Antibody Fv variants against the endoribonuclease HigB

A methionine at the end of a helix marked the site addressed on HigB from Brevundimonas, flanked by helical and loop residues of mixed polarity. The binder was an antibody Fv. All structures and effects described here were predicted by computation, and none was checked in the laboratory.

Target sequence: MEIKSFKSKGLKALYKAEKGETVKDVPADLTKKLQAQLTLLQSASNIHQIVSMGMWKVHELKPKSSGKWSMWVTGNYRLTFWLDPDTNAISDVDLEDYH

Starting design: VH: QVQLVQSGAEVKKPGASVKVSCKASGYTVPGYFDHWVRQAPGQGLEWMGYILPLLGITKYHQNFKDRVTMTRDTSISTAYMELSRLRSDDTAVYYCARSFVDANTPALKVYWGQGTTVTVSS VL: DIVMSQSPSSLSASVGDRVTITCKSSQSLLYPSLNTKLLAWYQQKPGKSPKLLIYWASSRASGVPDRFSGSGSGTDFTLTISSLQPEDFATYYCQQTYGLPTFGQGTKLEIK

A model of the two together, with the target as the first chain:
Amino acid sequence: MEIKSFKSKGLKALYKAEKGETVKDVPADLTKKLQAQLTLLQSASNIHQIVSMGMWKVHELKPKSSGKWSMWVTGNYRLTFWLDPDTNAISDVDLEDYH
Amino acid sequence: QVQLVQSGAEVKKPGASVKVSCKASGYTVPGYFDHWVRQAPGQGLEWMGYILPLLGITKYHQNFKDRVTMTRDTSISTAYMELSRLRSDDTAVYYCARSFVDANTPALKVYWGQGTTVTVSS
Amino acid sequence: DIVMSQSPSSLSASVGDRVTITCKSSQSLLYPSLNTKLLAWYQQKPGKSPKLLIYWASSRASGVPDRFSGSGSGTDFTLTISSLQPEDFATYYCQQTYGLPTFGQGTKLEIK
């Protein structure tokens, strides 16, 4: 899927970084998993392919049909993004701290 | 479109290991899954596990978790399943299957190998 | 594991009959975010690999004749063959992919 924008500057830097390279605004212990998640978002043809993996509790946030999606990183952290279901483009990729 | 060709039949003794290969040809979008499914004589289908080759992530059914290893070599488009400590009740046809979601509709696509017969006998 | 129970285990029918096979899951297979039921139907003929017929409960796979249809909600799912043909003599399996994939035990369809 095309990643059009990042809300997190840290994730934008990580997306361009070498495998395993840490960046200032991303916790170092999350780097490897976040890079794998970004690789999957880029490489998948649509959201059904990611959901069918049965991992990371991938789901659309409420209200339903909002277009905002979440996947579990670890602990209270979530990787979030907006999805255009017509184009499969994703935008405003962010690292959020949830409880 | 996608063809999966598996390695040939194997005859093994109890306690041995077997490694089955599954070579893919044709185009597949990134983020596909390679599954392994077996079928004992006269029995139903039993899912063993999958590998996500893009990330090297595996998931195994509990019944096989301590005996199965699924790997890939992306340079030759080949997936492998190795089952160790073979028993006579491991006698089955072993299938590889590739699943992915086509971008257009979307649509689920699943392609199967021809199967590999593994016989475990004294 | 999510348990998949098929009914009947075997079935005899004539060419032209309407055939119904059912599959019940131990929990809901609805993925709410996509409004998608993660249930598939496979056909397997003797000595052959399985073939995908229906995915996401009701979507027909490419090249599958329109006499095959799937329906269902929650935990109860149905495969229907509207007019049985001689080539439909096979074993049919349901499979869920909501969790780690599991198959039903199969339904053997025999022609009288």
């Amino acid at each position: 899927m095309e990643i059009k924008s990042f809300k997190s500057k840290g994730l934008k830097a990580l997306y361009k970084a070498e495998k395993g390279e840490t960046v200032k605004d991303v916790p170092a212990d999350l780097t490897k998993k976040l890079q794998a998640q970004l690789t999957l978002l880029q490489s998948a043809s649509n959201i059904h392919q990611i959901v069918s993996m049965g991992m990371w509790k991938v789901h659309e946030l409420k209200p339903k049909s909002s277009g905002k999606w979440s996947m579990w990183v670890t602990g209270n952290y979530r990787l979030t993004f907006w999805l255009d279901p017509d184009t499969n483009a994703i935008s405003d990729v962010d690292l959020e701290d949830y409880h | 479109q996608v063809q999966l060709v598996q390695s040939g039949a194997e005859v093994k003794k109890p306690g041995a290991s077997v490694k089955v290969s599954c070579k893919a040809s044709g185009y597949t979008v990134p983020g596909y899954f390679d599954h392994w499914v077996r079928q004992a004589p006269g029995q139903g289908l039993e899912w063993m596990g999958y590998i996500l080759p893009l990330l090297g992530i595996t998931k195994y059914h509990q019944n096989f978790k301590d005996r199965v290893t699924m790997t890939r070599d992306t340079s030759i488009s080949t997936a492998y399943m190795e089952l160790s400590r073979l028993r006579s009740d491991d006698t089955a046809v072993y299938y590889c299957a590739r699943s992915f979601v086509d971008a257009n509709t979307p649509a689920l696509k699943v392609y199967w190998g021809q199967g590999t017969t593994v016989t475990v006998s004294s | 594991d999510i348990v998949m129970s098929q009914s009947p285990s075997s079935l005899s029918a004539s060419v032209g009959d309407r055939v119904t096979i059912t599959c019940k899951s131990s929990q809901s297979l609805l993925y709410p975010s996509l409004n998608t039921k993660l249930l598939a139907w496979y056909q397997q003929k003797p000595g052959k690999s399985p073939k995908l017929l229906i995915y996401w409960a009701s979507s027909r796979a490419s090249g599958v004749p329109d006499r095959f249809s799937g329906s269902g909600s929650g935990t109860d799912f149905t495969l229907t063959i509207s007019s049985l043909q001689p080539e439909d003599f096979a074993t049919y399996y349901c499979q869920q992919t909501y969790g780690l994939p599991t198959f039903g035990q199969g339904t053997k369809l025999e022609i009288k």

Binder residues are labelled HC (heavy chain) or LC (light chain) and numbered sequentially along each chain; residues without either label belong to the target. Initially, CDR-H1 and CDR-H2 met that methionine, M53, and CDR-H2 also covered M55 and the helical face from A36 to S43. CDR-H3 lay against N46, H48 and Q49, while CDR-L1 reached from H48 to E60 and W69. Each step was compared with the baseline, the best design up to that point.

Step 1 introduced HC F33→L in CDR-H1, where the phenylalanine had rested on target M53. The mutation was predicted to strengthen binding greatly and was carried forward. Leucine still touched M53, while LC S33 lost contact with H59. The smaller aliphatic side chain may have fitted the methionine better, although the contacts alone did not explain so large a gain.

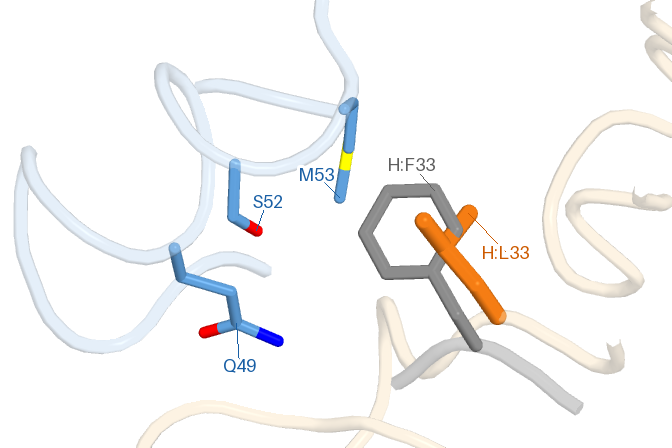
HC F33→L, with the old side chain in gray, the new one in orange, and target Q49, S52 and M53 in blue. In every panel, a dashed line is a polar contact in that particular model; the description keeps to bonds found in a majority of the models.

Step 2, HC L55→F, replaced a CDR-H2 leucine that lay against target A36 and T39. The variant was far inferior by the score and was dropped. No reliable pose was obtained, so the cause remained uncertain; a rigid ring may have been too bulky for this helical face.

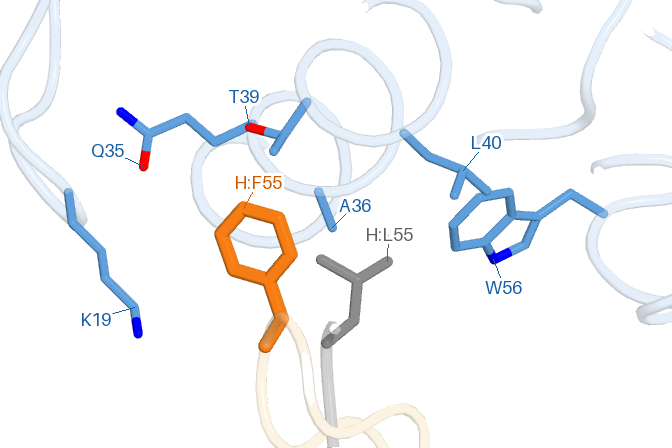
HC L55→F, shown with target Q35, A36, T39 and L40.

In step 3, HC Y32→L removed a CDR-H1 tyrosine that only grazed target Q49. This was predicted to impair binding severely, and tyrosine was retained. Leucine made no lasting target contact, and the backbone hydrogen bonds from HC P30 and HC G31 to Q49 disappeared, despite new contacts elsewhere with S43, N46 and H59. The ring probably supported the shape of the loop.

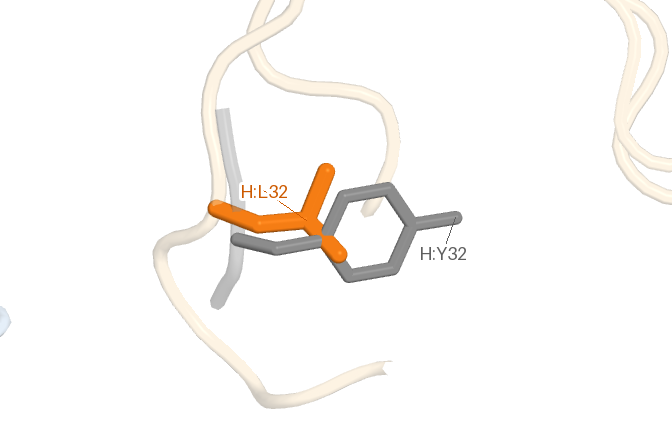
HC Y32→L, with no target residue near enough to be drawn.

Step 4 tested HC G31→V at a CDR-H1 glycine whose backbone had hydrogen-bonded to target Q49. Binding was predicted to improve, and the variant became the baseline. Valine settled against L40, S43 and A44. The backbone bonding to Q49 passed from CDR-H1 to HC V101, and HC Y50 and HC L52 gained contact with M55. Covering a helical patch that glycine could not reach was the likely benefit.

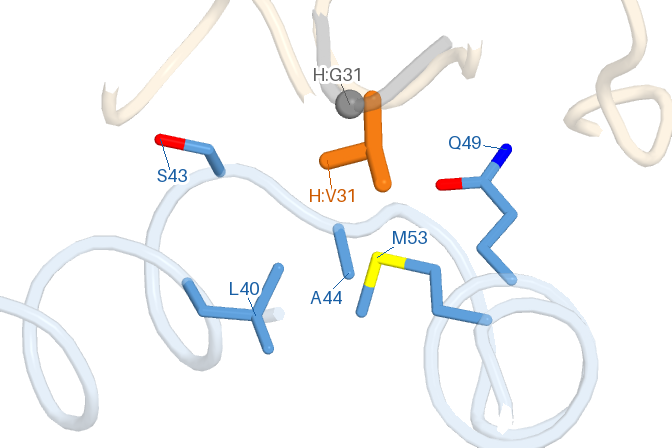
HC G31→V beside target L40, S43, A44 and Q49.

Step 5, LC S33→Y, altered a CDR-L1 serine that touched target E60 and W69 and hydrogen-bonded to the E60 backbone. It was predicted to weaken binding and was not kept. Tyrosine lay against I47, H48 and W69 without that bond, and LC L34 lost contact with V51. The added surface apparently did not compensate for a short, well-placed hydroxyl.

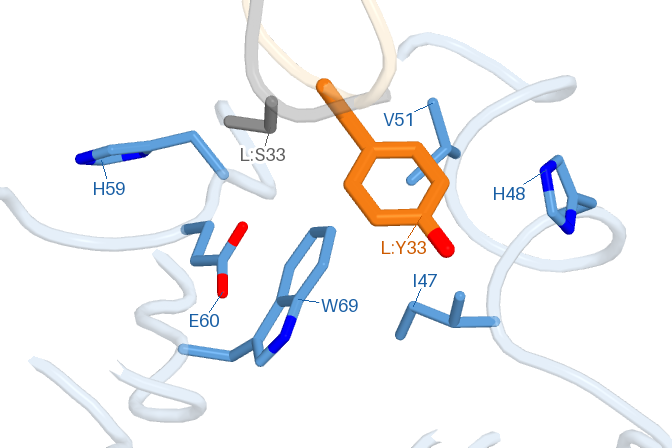
LC S33→Y among target I47, H48, E60 and W69.

Step 6 made LC P32→D in CDR-L1, where proline had been in marginal contact with target K64. This variant was superior by the score and replaced the baseline. Aspartate likewise only brushed K64, while HC K59 gained a hydrogen bond to the G54 backbone. Attraction to the lysine's positive charge or a less constrained loop may have helped, but no salt bridge was evident.

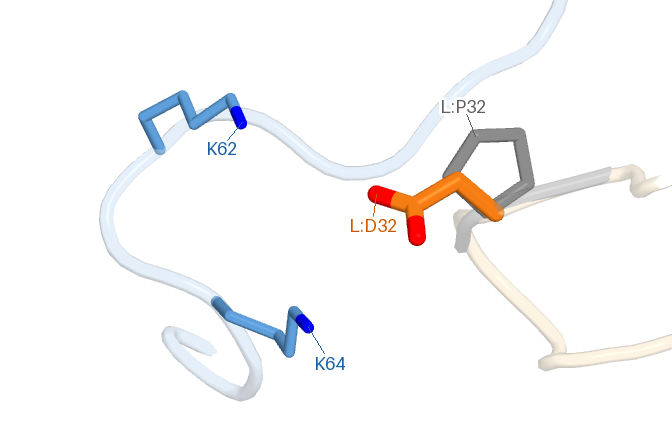
LC P32→D near target K62 and K64.

In step 7, HC V101→Y replaced a CDR-H3 valine that sat against target H48 and Q49 and hydrogen-bonded to Q49 through its backbone. The mutation was predicted to weaken binding sharply and was discarded. Tyrosine kept those contacts and reached N46, but HC D102 and HC A103 lost their backbone bonds to N46, and HC P106 parted from H48. The large ring seemed to displace the rest of the loop.

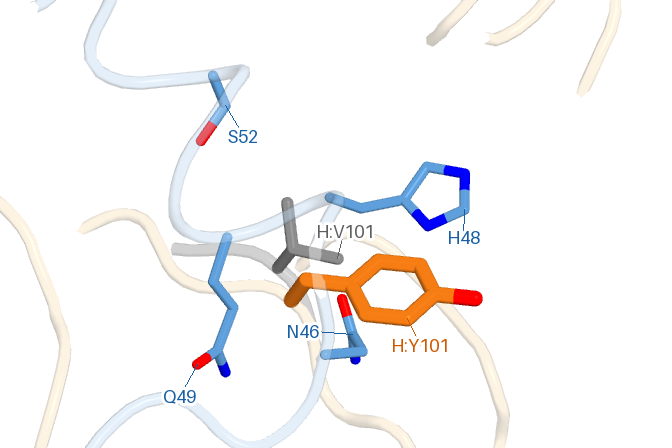
HC V101→Y with target N46, H48, Q49 and S52.

Step 8, HC V31→I, enlarged the CDR-H1 valine that by then touched target L40, S43, A44 and Q49. Predicted binding was essentially unchanged, so valine stayed. Isoleucine extended the same contacts to M53, while HC L54 lost T39 and S43. The gain and the losses may have cancelled.

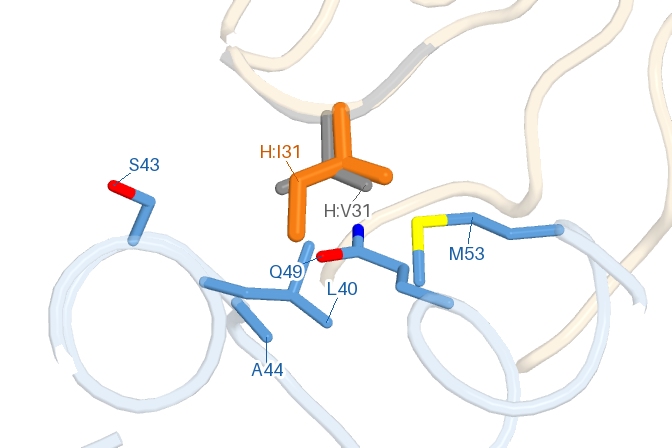
HC V31→I beside target L40, S43, A44, Q49 and M53.

Step 9 introduced LC K37→N at a CDR-L1 position with no consistent target contact. The variant was equivalent by the score and was not adopted. Asparagine also stayed clear of HigB, suggesting that the charge here contributed little.

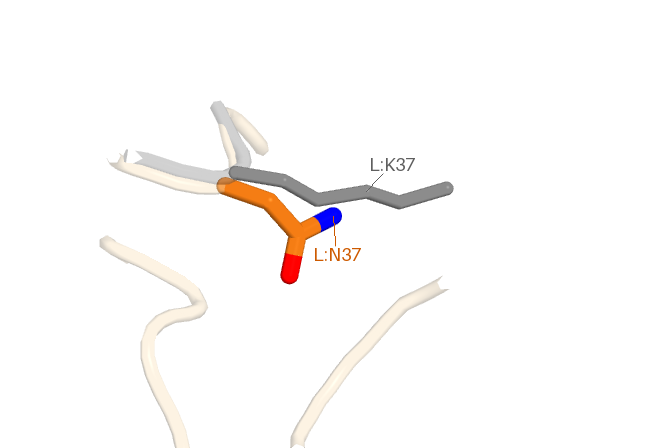
LC K37→N, with no target residue within drawing distance.

Step 10 placed HC A103→E in CDR-H3, where the alanine backbone had hydrogen-bonded to target N46. Predicted binding stayed about level, and the baseline stood. Glutamate touched S45 and the N46 bond was lost, apparently an even exchange along this polar loop.

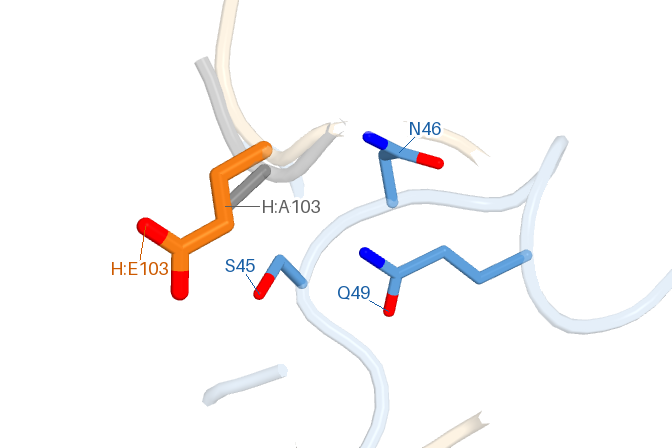
HC A103→E near target S45, N46 and Q49.

In step 11, HC V29→L lengthened a CDR-H1 residue at the fringe of target Q49. The two designs were comparable by the score, and valine was kept. Leucine made the same glancing contact, so its extra carbon probably added nothing to the interface.

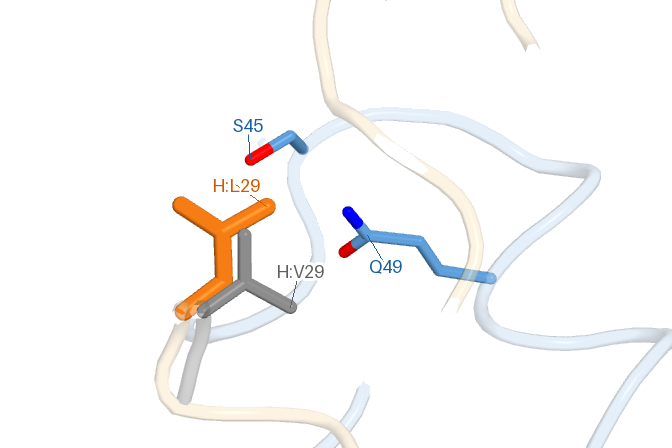
HC V29→L with target S45 and Q49.

Step 12, HC K59→T, shortened the CDR-H2 side chain that hydrogen-bonded to the backbone of target G54. It was predicted to leave binding much as before and was not carried forward. Threonine had no stable contact with the target. The lysine's bond was presumably worth little, as is common for flexible side chains competing with water.

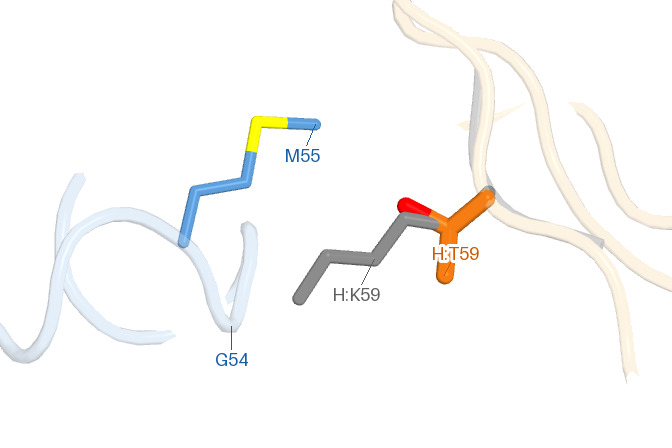
HC K59→T near target G54 and M55.

Step 13 tested LC S33→L at the CDR-L1 serine that bonded to the target E60 backbone and touched W69. Binding was predicted to be impaired, and serine remained. Leucine found no steady partner, LC L34 and LC W56 both lost H48, and HC K59 lost its bond to G54. Together with the tyrosine variant, this pointed to a position suited to a small hydrogen-bonding residue.

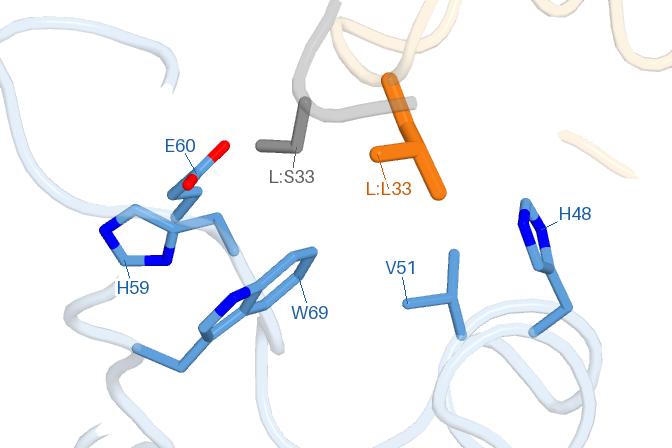
LC S33→L among target H48, H59, E60 and W69.

Step 14 made HC L33→P, replacing the CDR-H1 leucine that rested on target M53. The result was far inferior by the score and was set aside. The binder shifted on the target, with proline touching M55 and HC Y32 taking up M53. HC Y50 and HC L52 lost their interactions with M53, and HC V31 lost A44. Proline probably lacked the reach of leucine or phenylalanine and may also have distorted the backbone.

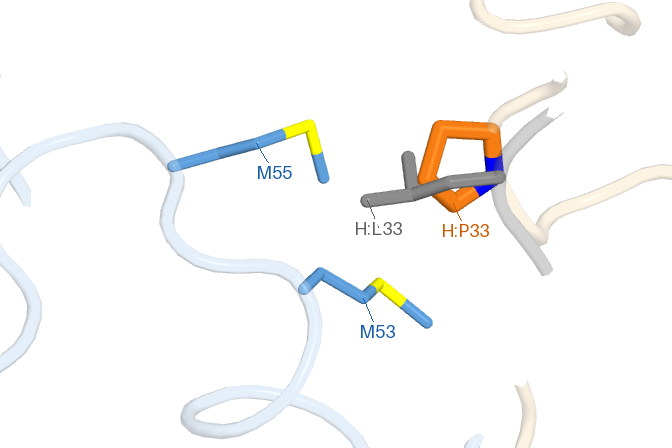
HC L33→P with target M53 and M55, the previous binder superimposed on the new pose.

In step 15, HC Y50→F removed the hydroxyl from a CDR-H2 tyrosine that bonded to the target M53 backbone and touched M55. No appreciable change in binding was predicted, and tyrosine stayed. Phenylalanine only skimmed M53, while HC K59 exchanged its G54 bond for contact with M55. Either that rearrangement compensated or the hydroxyl had contributed little.

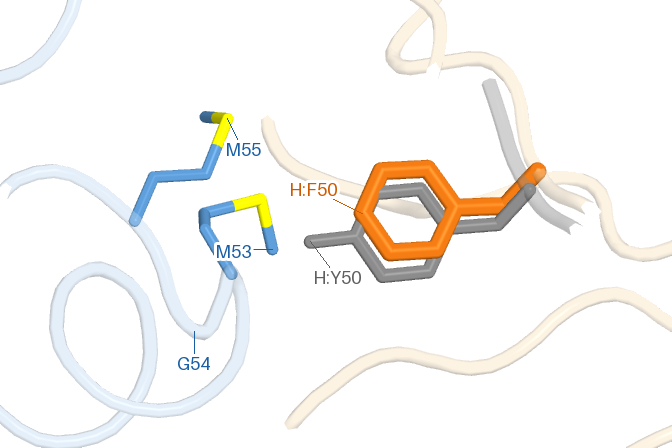
HC Y50→F beside target M53, G54 and M55.

Step 16, HC A103→D, again changed the CDR-H3 alanine whose backbone bonded to target N46. The variant was on a par with the baseline by the score and was not retained. Aspartate gave up that bond, touched S45, and hydrogen-bonded to S45 and Q49. As with glutamate, the new contacts may merely have offset the lost bond and the cost of desolvating a charge.

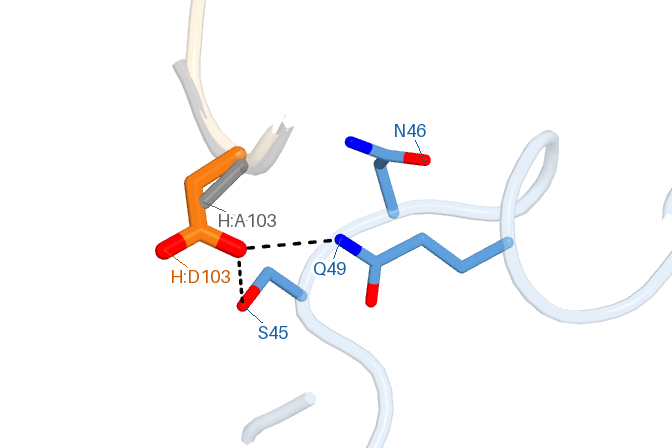
HC A103→D near target S45, N46 and Q49.

Step 17 introduced HC V101→L at the CDR-H3 valine seated on target H48 and Q49. It was predicted to impair binding greatly, and valine was kept. The pose moved, leaving leucine against L40, S43, A44, Q49 and M53, without H48 contact or the backbone bond to Q49. HC V31 slid from S43 and A44 toward T39, and HC Y50 lost its bond to M53. Like tyrosine, leucine appeared too large for the valine's original seat.

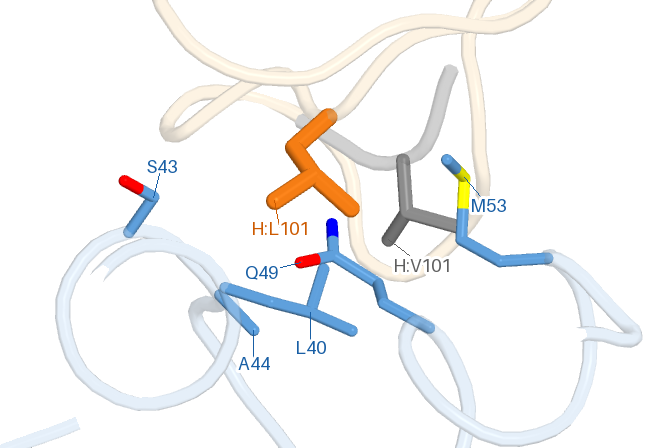
HC V101→L with target L40, S43, A44, Q49 and M53, the previous binder superimposed on the new pose.

The best design of the series carried HC F33→L + HC G31→V + LC P32→D. It was far superior to the starting design by the score, and its interface was predicted with confidence.

Final design: VH: QVQLVQSGAEVKKPGASVKVSCKASGYTVPVYLDHWVRQAPGQGLEWMGYILPLLGITKYHQNFKDRVTMTRDTSISTAYMELSRLRSDDTAVYYCARSFVDANTPALKVYWGQGTTVTVSS VL: DIVMSQSPSSLSASVGDRVTITCKSSQSLLYDSLNTKLLAWYQQKPGKSPKLLIYWASSRASGVPDRFSGSGSGTDFTLTISSLQPEDFATYYCQQTYGLPTFGQGTKLEIK

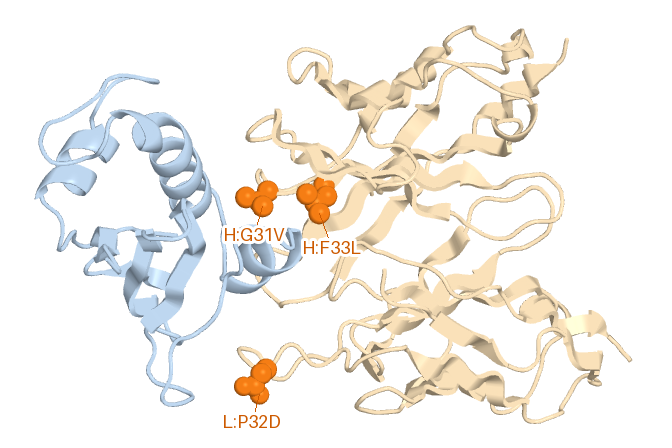
The final complex, with HigB in pale blue, the Fv in pale orange, and the side chains that differ from the start as orange spheres.

Overall, the predictions favored aliphatic side chains of closely matched size against the HigB helices: leucine at HC 33 on M53, valine or isoleucine at HC 31 on L40, S43 and A44, leucine at HC 55 on A36 and T39, and valine at HC 101 on H48 and Q49. Around these, they favored serine at LC 33 for the E60 backbone, aspartate over proline at LC 32 near K64, and tyrosine at HC 32, probably as support for the loop. HC L52, HC L54, HC I57, HC D102, HC P106, LC Y31, LC L34 and LC W56 also lined the modelled interface but were not varied. HC positions 29, 50, 59 and 103 and LC position 37 tolerated the mutations tried without gain. The predictions argued against larger residues at HC 55, HC 101 and LC 33, proline or phenylalanine at HC 33, and leucine at HC 32.